# Designing a minibinder against an Oxalicibacterium spore coat protein U/FanG domain-containing protein

Target sequence: MKKWIFAGLLFGLSQQASALCLAPLCSCNVSATPIAFGSFDPLPGLAQDATGSVTMTCNGAAGLLIPFRIALSSGAGTLTNRKMINGTRNLYYNIYSDTNRTTVWGDGTTGAPNVSGNVLLNLLGTLTVKYDTYGRITAGQTTLVPGTYADTIVVTLTYD

Starting binder: MSTRRLRLPLPVEVLPGDSLRARTLPVVGDDEREEIERFIAAAQTMTAGEIERAFRRFAAARR

Predicted starting complex, target first:
Amino acid sequence: MKKWIFAGLLFGLSQQASALCLAPLCSCNVSATPIAFGSFDPLPGLAQDATGSVTMTCNGAAGLLIPFRIALSSGAGTLTNRKMINGTRNLYYNIYSDTNRTTVWGDGTTGAPNVSGNVLLNLLGTLTVKYDTYGRITAGQTTLVPGTYADTIVVTLTYD
Amino acid sequence: MSTRRLRLPLPVEVLPGDSLRARTLPVVGDDEREEIERFIAAAQTMTAGEIERAFRRFAAARR
């Protein structure tokens, strides 16, 4: 009957050895390079693709496993219909997590999943991971007035 | 749980000039360069539909 008490204490200790990223045990940061569309000529009616990146850098104990998610905001539009604006004028685009530009990169709501996973710190207690942001200006926007169009996306890294 | 945020600006310049210059030069030739540049300058304040209609009128005047 008393053998079970010792086994319970051993299980409790082994569970506490799980790698959780609690400050100050680890710290992750995020940086980004913009999706540089540069200039866009609307007259041909073609889509225009560009690529940027989001880079996550983590430091902590060597071998620490860090669950994470990276969300992108909707900006001025919606998650499935993002837009850059010039006053009252709209230029439609979106941001995707895959090279074929089929999966909208969003905040985890339906139709716009975030990018998530687990990262493992190396023997130096560090990790850097780059995730490409695949941008596309939608085809068929031939009525755009010239000028500067812009959006602002909030990148949110959450990690445990 | 920890959270990090950054703001990512995404600008683009909408500029129809290069494709319009490429369409206009064969119609009028090199010796009317000033007329081409005046047309392109005027087009910078137009929608793409307005530009298409204006180009058709411009090209028709040259036949």
């Amino acid at each position: 009957m008393k053998k079970w008490i010792f086994a319970g204490l051993l299980f409790g200790l082994s569970q506490q050895a799980s790698a959780l990223c609690l400050a100050p045990l680890c710290s992750c940061n995020v940086s980004a390079t913009p999706i540089a569309f540069g200039s866009f000529d609307p007259l041909p009616g073609l889509a225009q693709d560009a690529t940027g990146s989001v880079t996550m850098t983590c430091n902590g104990a060597a071998g620490l496993l860090i669950p994470f998610r990276i969300a992108l905001s909707s900006g001025a539009g919606t998650l499935t219909n993002r837009k850059m604006i010039n006053g009252t004028r709209n230029l439609y685009y979106n941001i995707y997590s895959d090279t074929n530009r089929t999966t909208v990169w969003g905040d985890g709501t339906t139709g716009a999943p975030n990018v998530s996973g687990n990262v493992l710190l190396n023997l130096l207690g560090t990790l850097t991971v780059k995730y490409d942001t695949y941008g596309r200006i939608t085809a068929g926007q031939t009525t755009l007035v010239p000028g500067t169009y812009a959006d602002t996306i909030v990148v949110t890294l959450t990690y445990d | 749980m920890s959270t990090r945020r950054l703001r990512l600006p995404l600008p683009v310049e909408v500029l129809p000039g290069d494709s319009l210059r490429a369409r206009t030069l064969p119609v009028v030739g090199d010796d009317e360069r000033e007329e081409i540049e005046r047309f392109i300058a005027a087009a910078q304040t137009m929608t793409a539909g307005e530009i298409e209609r204006a180009f058709r009128r411009f090209a028709a005047a040259r036949r």

All structures and changes in binding described here were predicted, and none was measured.

## Leu8→Ile/Leu15→Val/Asp18→Glu

The first candidate, Leu8→Ile/Leu15→Val/Asp18→Glu, was predicted to weaken binding greatly. In the starting design, binder Leu8 belonged to a strand paired with the target's sheet, its side chain against target Ala32, Pro34, Ile153 and Val155. Just past that strand, Leu15 made a backbone hydrogen bond to target Phe40, while Asp18 grazed target Asp41. The candidate could not be placed reliably, and nothing explained why such conservative swaps cost so much. The starting design remained the incumbent.

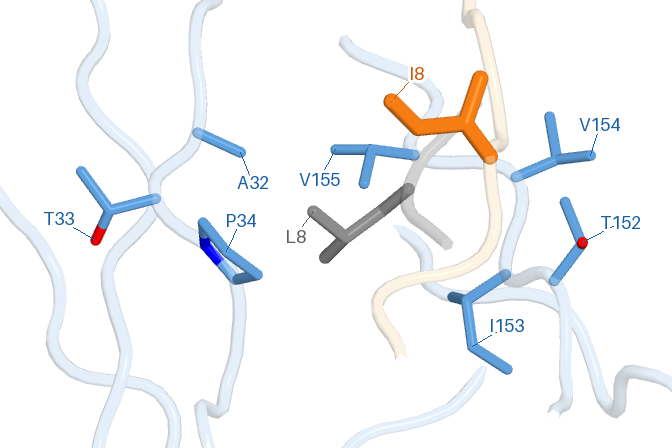
Leu8→Ile laid onto the incumbent's pose near target Ala32, Pro34 and Ile153, with the old side chain gray, the new one orange and target residues blue. Here and below, any dashes link polar atoms that lie close in one sampled model; the discussion ignores those that don't recur across predictions.

## Leu6→Gln/Leu15→Met/Ser19→Ile

With Leu6→Gln/Leu15→Met/Ser19→Ile, predicted affinity decreased sharply. Binder Leu6 had rested on target Val30, Ser31, Ala32 and Val155, a mostly nonpolar patch where glutamine's amide would probably lack partners. Ser19, in the binder's first helix, had hydrogen-bonded to target Asp41, which isoleucine's side chain cannot do. No dependable pose emerged to separate these possibilities from the change at 15.

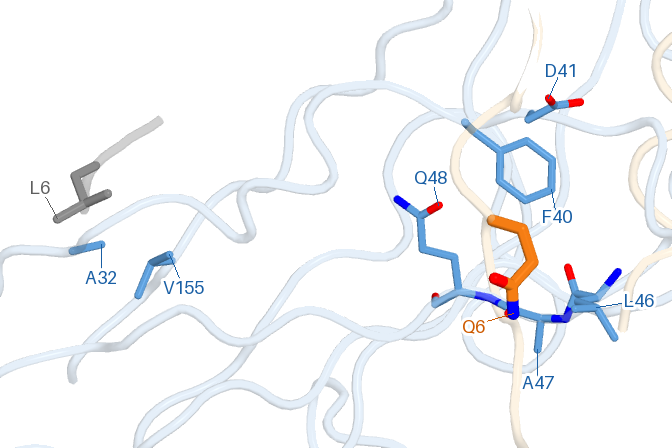
Leu6→Gln overlaid on the incumbent's pose, with target Ala32 and Val155 among the residues drawn.

## Arg4→Glu

Arg4→Glu was predicted to be neutral. Near the start of the binder strand, arginine had hydrogen-bonded to target Ser27, Asn29, Tyr159 and the backbone of Cys28. Glutamate kept only the backbone pairing with target Leu157. Those polar contacts were apparently worth little, perhaps because water competes for them. The incumbent stayed.

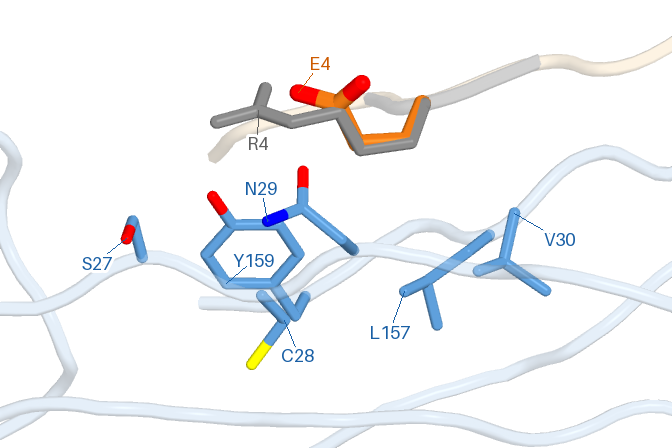
Arg4→Glu beside target Ser27, Cys28, Asn29 and Tyr159.

## Arg5→Asp/Leu8→Trp/Leu10→Phe

The predicted effect of Arg5→Asp/Leu8→Trp/Leu10→Phe was strongly negative. Binder Arg5 had lain across target Val154 and Thr156, and Leu10 against target Pro34, Ile35 and Tyr93. Aspartate is short and a poor strand former, and aromatic rings at both 8 and 10 might have crowded the groove holding the strand. Both remained guesses, since the modelled complex was unreliable.

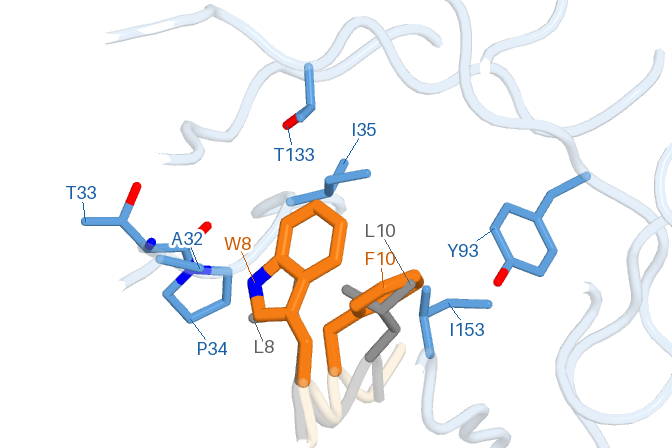
Leu8→Trp and Leu10→Phe near target Pro34, Ile35, Tyr93 and Ile153.

## Val12→Gln/Val14→His/Pro16→Phe

Val12→Gln/Val14→His/Pro16→Phe was predicted to be highly deleterious. Binder Val12 had nestled among target Phe37, Ser39, Met84 and Tyr149; Val14 had met target Pro42, Pro146 and Tyr149; and Pro16 had touched target Leu43 and Pro146. The candidate had no trustworthy pose, but putting polar groups into these largely hydrophobic sites was a plausible cause.

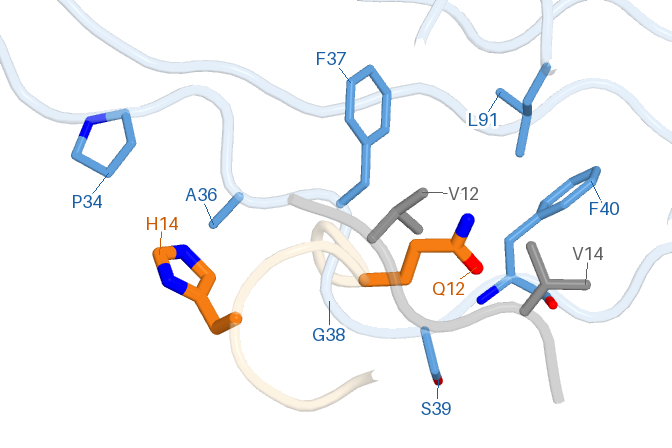
Val12→Gln and Val14→His superimposed on the incumbent's pose, with target Phe37, Ser39 and Phe40.

## Leu10→Ile/Pro11→Ala/Met46→Trp

Predicted affinity increased with Leu10→Ile/Pro11→Ala/Met46→Trp, which became the incumbent. Binder Ile10 kept target Ile35 and Tyr93, gave up Pro34, and reached Phe37, Met84 and Asp151. Ala11 settled against target Ala150, which proline had only brushed, and Trp46 skimmed the target's Leu144–Pro146 loop. Binder Val12 also gained target Ile137, while Leu8 lost Pro34. Closer packing, or a more regular strand without the proline, may have helped, but no swap could be credited alone.

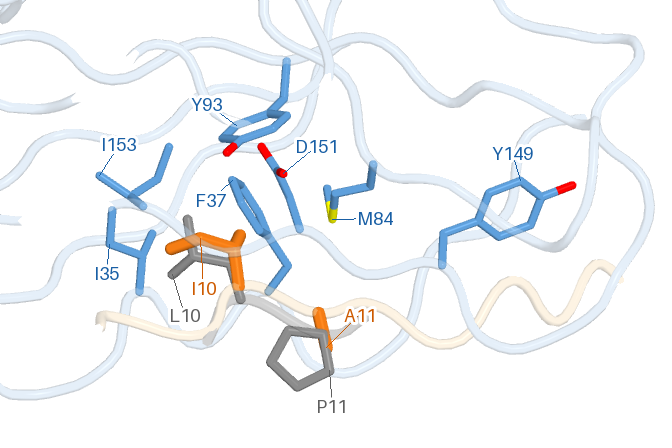
Leu10→Ile and Pro11→Ala with target Ile35, Phe37, Met84 and Tyr93.

## Ala48→Pro

Ala48→Pro left predicted affinity essentially unchanged. At the start of the binder's third helix, alanine had touched target Leu43, Thr142 and Thr143; proline touched Thr143, Leu144 and Val145. Proline is often tolerated in a helix's first turn, and here it seemed to trade one small contact patch for another. It was not kept.

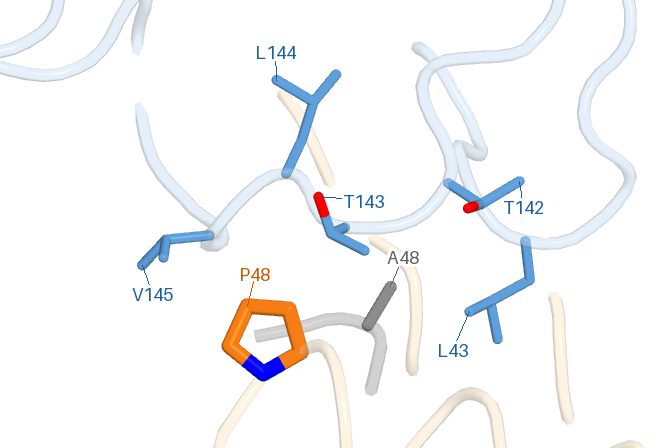
Ala48→Pro next to target Leu43 and Thr142 through Val145.

## Met1→Asn/Ile10→Phe/Val12→Glu

Met1→Asn/Ile10→Phe/Val12→Glu was predicted to weaken binding severely. Binder Met1 had lain against target Thr158 and Asp160, while Val12 occupied a pocket lined by target Phe37, Phe40, Met84, Leu91 and Ile137. Burying a carboxylate there should be costly, making Glu12 the natural suspect, though without a credible pose the changes at 1 and 10 could not be cleared.

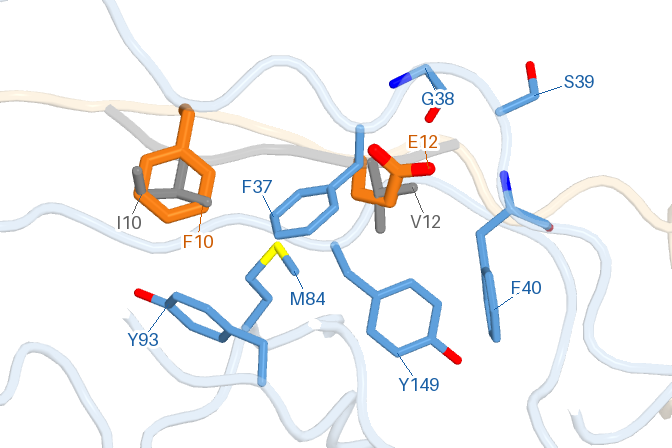
Val12→Glu and Ile10→Phe near target Phe37, Phe40, Met84 and Tyr93.

## Ile10→Phe/Val14→Ala/Leu15→Phe

The predicted effect of Ile10→Phe/Val14→Ala/Leu15→Phe was negligible, so the incumbent held. Binder Phe10 kept its backbone bond and added contacts with target Pro34 and Ile153, showing that a ring could fit there. Ala14 lost valine's contacts with target Pro42, Leu144 and Pro146, while Phe15 picked up Pro146. Gains and losses may have cancelled.

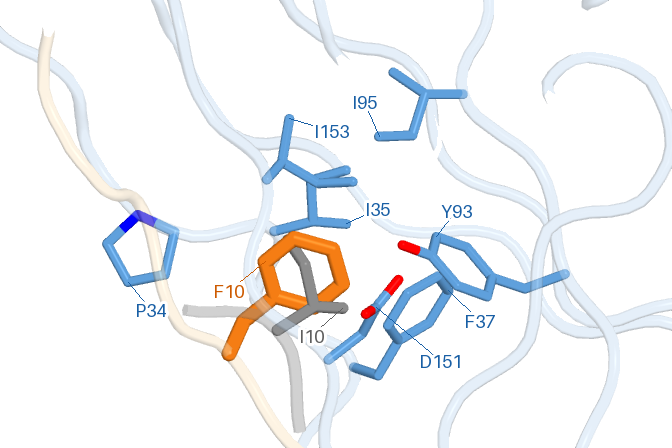
Ile10→Phe among target Pro34, Ile35, Phe37, Tyr93 and Ile153.

## Val14→Trp

Val14→Trp was predicted to strengthen binding greatly and became the incumbent. Valine had touched target Pro42, Leu144, Pro146 and Tyr149. Tryptophan gave up Tyr149 but spanned both target loops, Asp41–Leu43 and Leu144–Pro146, keeping the backbone bond to Gly147. Its broad indole probably buried surface that valine could not reach.

The effect spread: binder Ala48 and Gly49 formed backbone hydrogen bonds with target Thr142, and binder Thr47 met target Thr143. Binder Ala11 and Glu13 lost contact with target Ala150 and Thr148, respectively, evidently an affordable price.

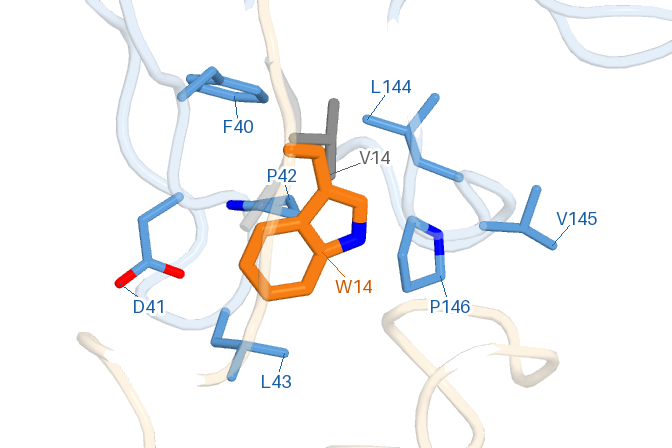
Val14→Trp with target Asp41, Pro42, Leu43, Leu144, Val145 and Pro146.

## Arg4→Met/Glu13→Asp/Ala43→Arg

For Arg4→Met/Glu13→Asp/Ala43→Arg, predicted affinity decreased substantially. Binder Met4 exchanged arginine's side-chain hydrogen bonds for contact with target Asn29. Asp13 kept its backbone bonds to target Gly38 and Phe40 and added a hydrogen bond to Thr148, while binder Arg43, like the alanine before it, only grazed target Pro146. Binder Val12, Trp14 and Leu20 lost touch with target Leu91, Asp41 and Leu43, respectively. That hinted at looser seating but hardly explained so large a drop.

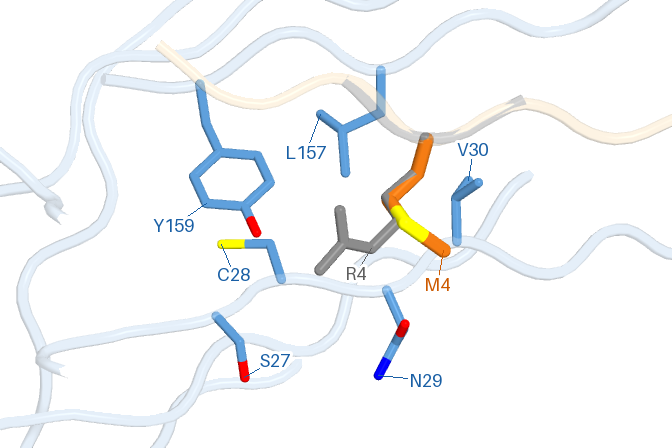
Arg4→Met beside target Ser27, Asn29, Leu157 and Tyr159.

## Arg4→Glu with Trp14 present

On this incumbent, Arg4→Glu again made no appreciable difference to predicted binding. Glutamate shed arginine's hydrogen bonds to target Ser27, Cys28, Asn29 and Tyr159 but held the backbone bond to Leu157, and binder Ala11 regained target Ala150. The main chain seemed to matter more here than the charge. The swap was not adopted.

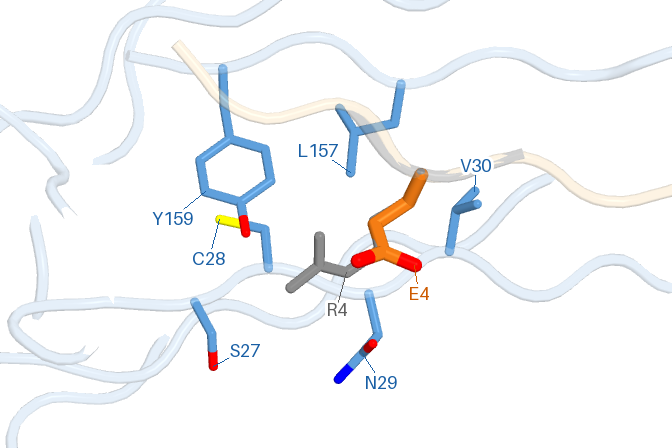
Arg4→Glu with target Ser27, Asn29, Leu157 and Tyr159.

## Ser2→Met/Leu8→Gln/Trp14→Asp

Ser2→Met/Leu8→Gln/Trp14→Asp had a large negative predicted effect and gave no reliable complex. Binder Ser2 had paired with target Tyr159, and Leu8 had covered target Ile153 and Val155. Glutamine would bring an amide onto that nonpolar surface, while aspartate would replace the indole with a small charged group near target Asp41. Either could have been damaging.

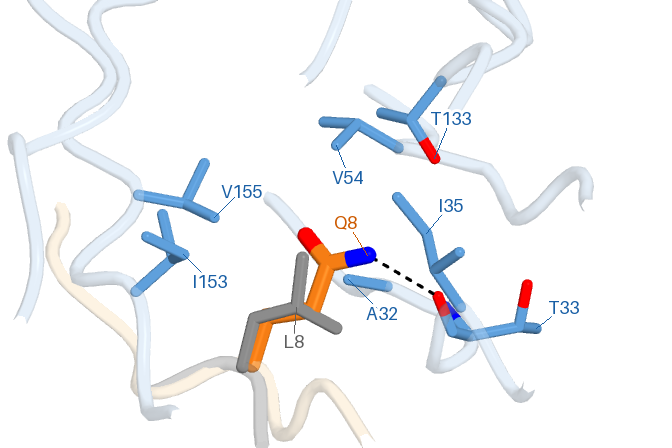
Leu8→Gln near target Ala32, Ile35, Ile153 and Val155.

## Ser2→Asn/Arg5→Glu/Trp14→Arg

A steep decrease in predicted affinity followed Ser2→Asn/Arg5→Glu/Trp14→Arg. Arginine at binder position 14 is long, but its charged tip seemed a poor substitute for an indole between the target's Pro42 and Pro146 loops. The candidate also altered the binder residues lying against target Tyr159, Val154 and Thr156, and its pose was too uncertain to apportion the loss.

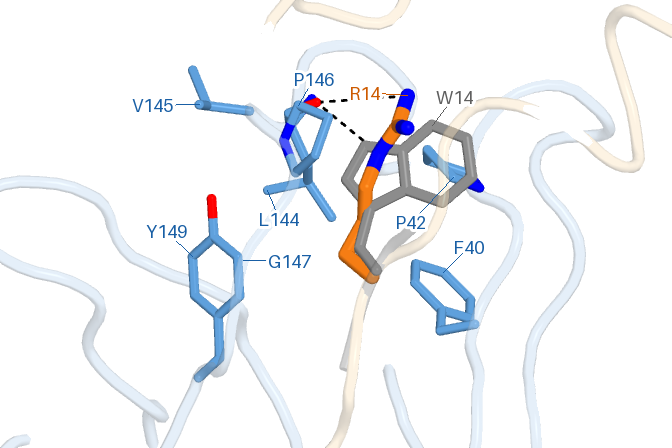
Trp14→Arg amid target Phe40, Pro42, Leu144 and Pro146.

## Arg5→Trp/Arg7→Leu/Arg23→Trp

Arg5→Trp/Arg7→Leu/Arg23→Trp was predicted to be very deleterious. Binder Trp5 kept target Val154 but lost Thr156, Leu7 touched target Thr152 as arginine had, and Trp23 leaned more firmly on target Leu43. Binder Val12 lost target Leu91. These modest shifts did not account for the outcome, although replacing three arginines with hydrophobic residues also changed the binder's charge and surface considerably.

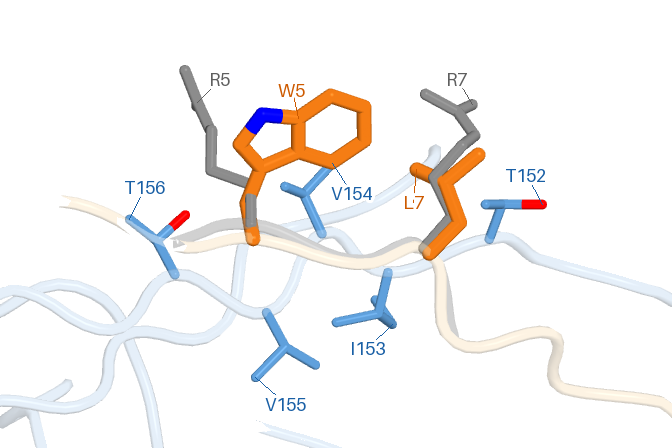
Arg5→Trp and Arg7→Leu alongside target Thr152, Val154 and Thr156.

## Arg4→Glu/Ile10→Leu/Thr24→Ser

Arg4→Glu/Ile10→Leu/Thr24→Ser was predicted to be beneficial and became the incumbent. Binder Leu10 kept target Ile35 and Tyr93 and reached Ile153, letting go of Phe37, Met84 and the packing against Asp151. Glu4 retained only its backbone bond, and position 24 had no steady target contact with either residue. Since Glu4 alone had been neutral, a better fit of leucine was plausible but not isolated. The return to leucine also cautioned against crediting Ile10 for the earlier gain.

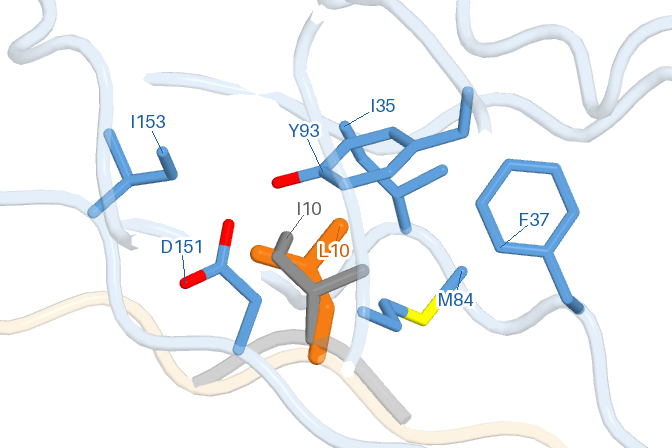
Ile10→Leu among target Ile35, Phe37, Met84, Tyr93 and Ile153.

## Leu8→Ile

By itself, Leu8→Ile was predicted to be neutral and was not carried forward. Binder Ile8 kept target Val155 and the backbone bond to Ile153, but traded side-chain contact with Ile153 for Ala32 and Pro34. Either aliphatic shape apparently served, suggesting that the first candidate's loss involved its other swaps or its different background.

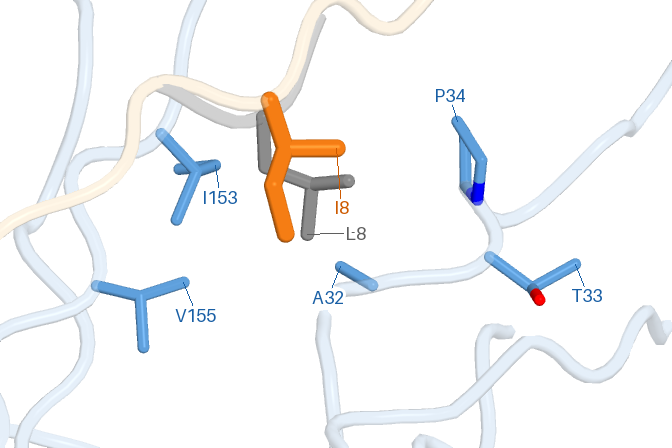
Leu8→Ile with target Ala32, Pro34, Ile153 and Val155.

## Ala48→His

Ala48→His was predicted to weaken binding markedly. Binder Ala48 had sat against target Pro42 and Thr142, with backbone bonds to Thr142 and Leu144. Histidine kept all of this, touched target Leu43, and hydrogen-bonded to the backbones of Pro42 and Gln141. The added contacts did not explain the loss; perhaps the larger polar ring was strained or costly to desolvate between the loops. The incumbent kept alanine.

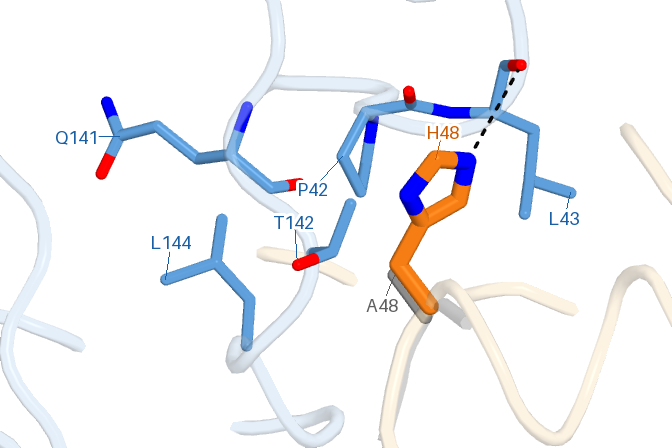
Ala48→His near target Pro42, Leu43, Gln141 and Thr142.

## Glu4→Arg/Leu10→Phe/Trp14→Pro

The predicted effect of Glu4→Arg/Leu10→Phe/Trp14→Pro was heavily negative, and no convincing pose was found. Binder Arg4 and Phe10 had each been tolerated before, so suspicion fell on Pro14. Proline would remove the indole from the target's loops and, lacking an amide hydrogen, could disrupt backbone pairing with target Gly147.

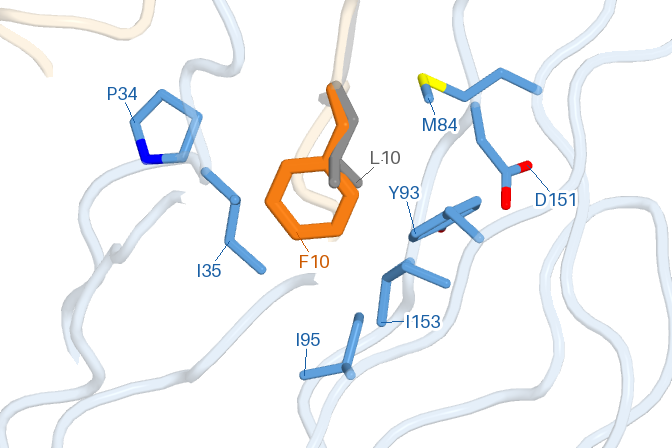
Leu10→Phe beside target Pro34, Ile35, Met84 and Tyr93.

## The resulting design

The best design overall came from Arg4→Glu/Ile10→Leu/Thr24→Ser. Relative to the start it carried Arg4→Glu/Pro11→Ala/Val14→Trp/Thr24→Ser/Met46→Trp, with leucine restored at 10. Its modelled interface was confident, and its predicted binding was far stronger than the starting design's.

Final binder: MSTERLRLPLAVEWLPGDSLRARSLPVVGDDEREEIERFIAAAQTWTAGEIERAFRRFAAARR

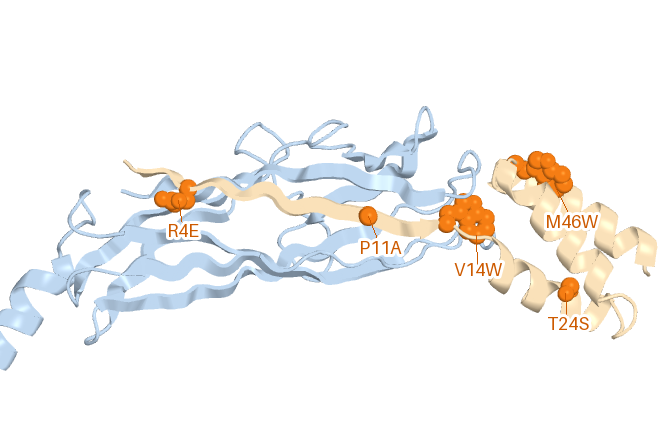
The whole final complex, with the target pale blue, the binder pale orange and side chains that differ from the start as orange spheres.

## What this target wants

The predictions favored a binder strand whose even positions, from 2 to 14, paired through the backbone with the target's Gly147–Tyr159 strand, while binder Glu13 bonded to target Gly38 and Phe40. Along it, they favored hydrophobic side chains: leucine at 6, leucine or isoleucine at 8, leucine at 10 (with isoleucine and phenylalanine also accommodated), and valine in the pocket at 12. The clearest preference was for tryptophan at 14, bridging the target's Pro42 and Pro146 loops. Nearby, a small residue at binder position 48 suited the approach of the third helix to target Thr142. Position 4 accepted either charge.

The predictions disfavored histidine at 48 and, more tentatively because those swaps came in groups, polar or charged residues at 6, 8, 12 and 14, proline at 14, and replacing Arg5. Extra side-chain hydrogen bonds were a poor guide to predicted affinity, which seemed to depend more on intact strand pairing and well-fitted nonpolar surface.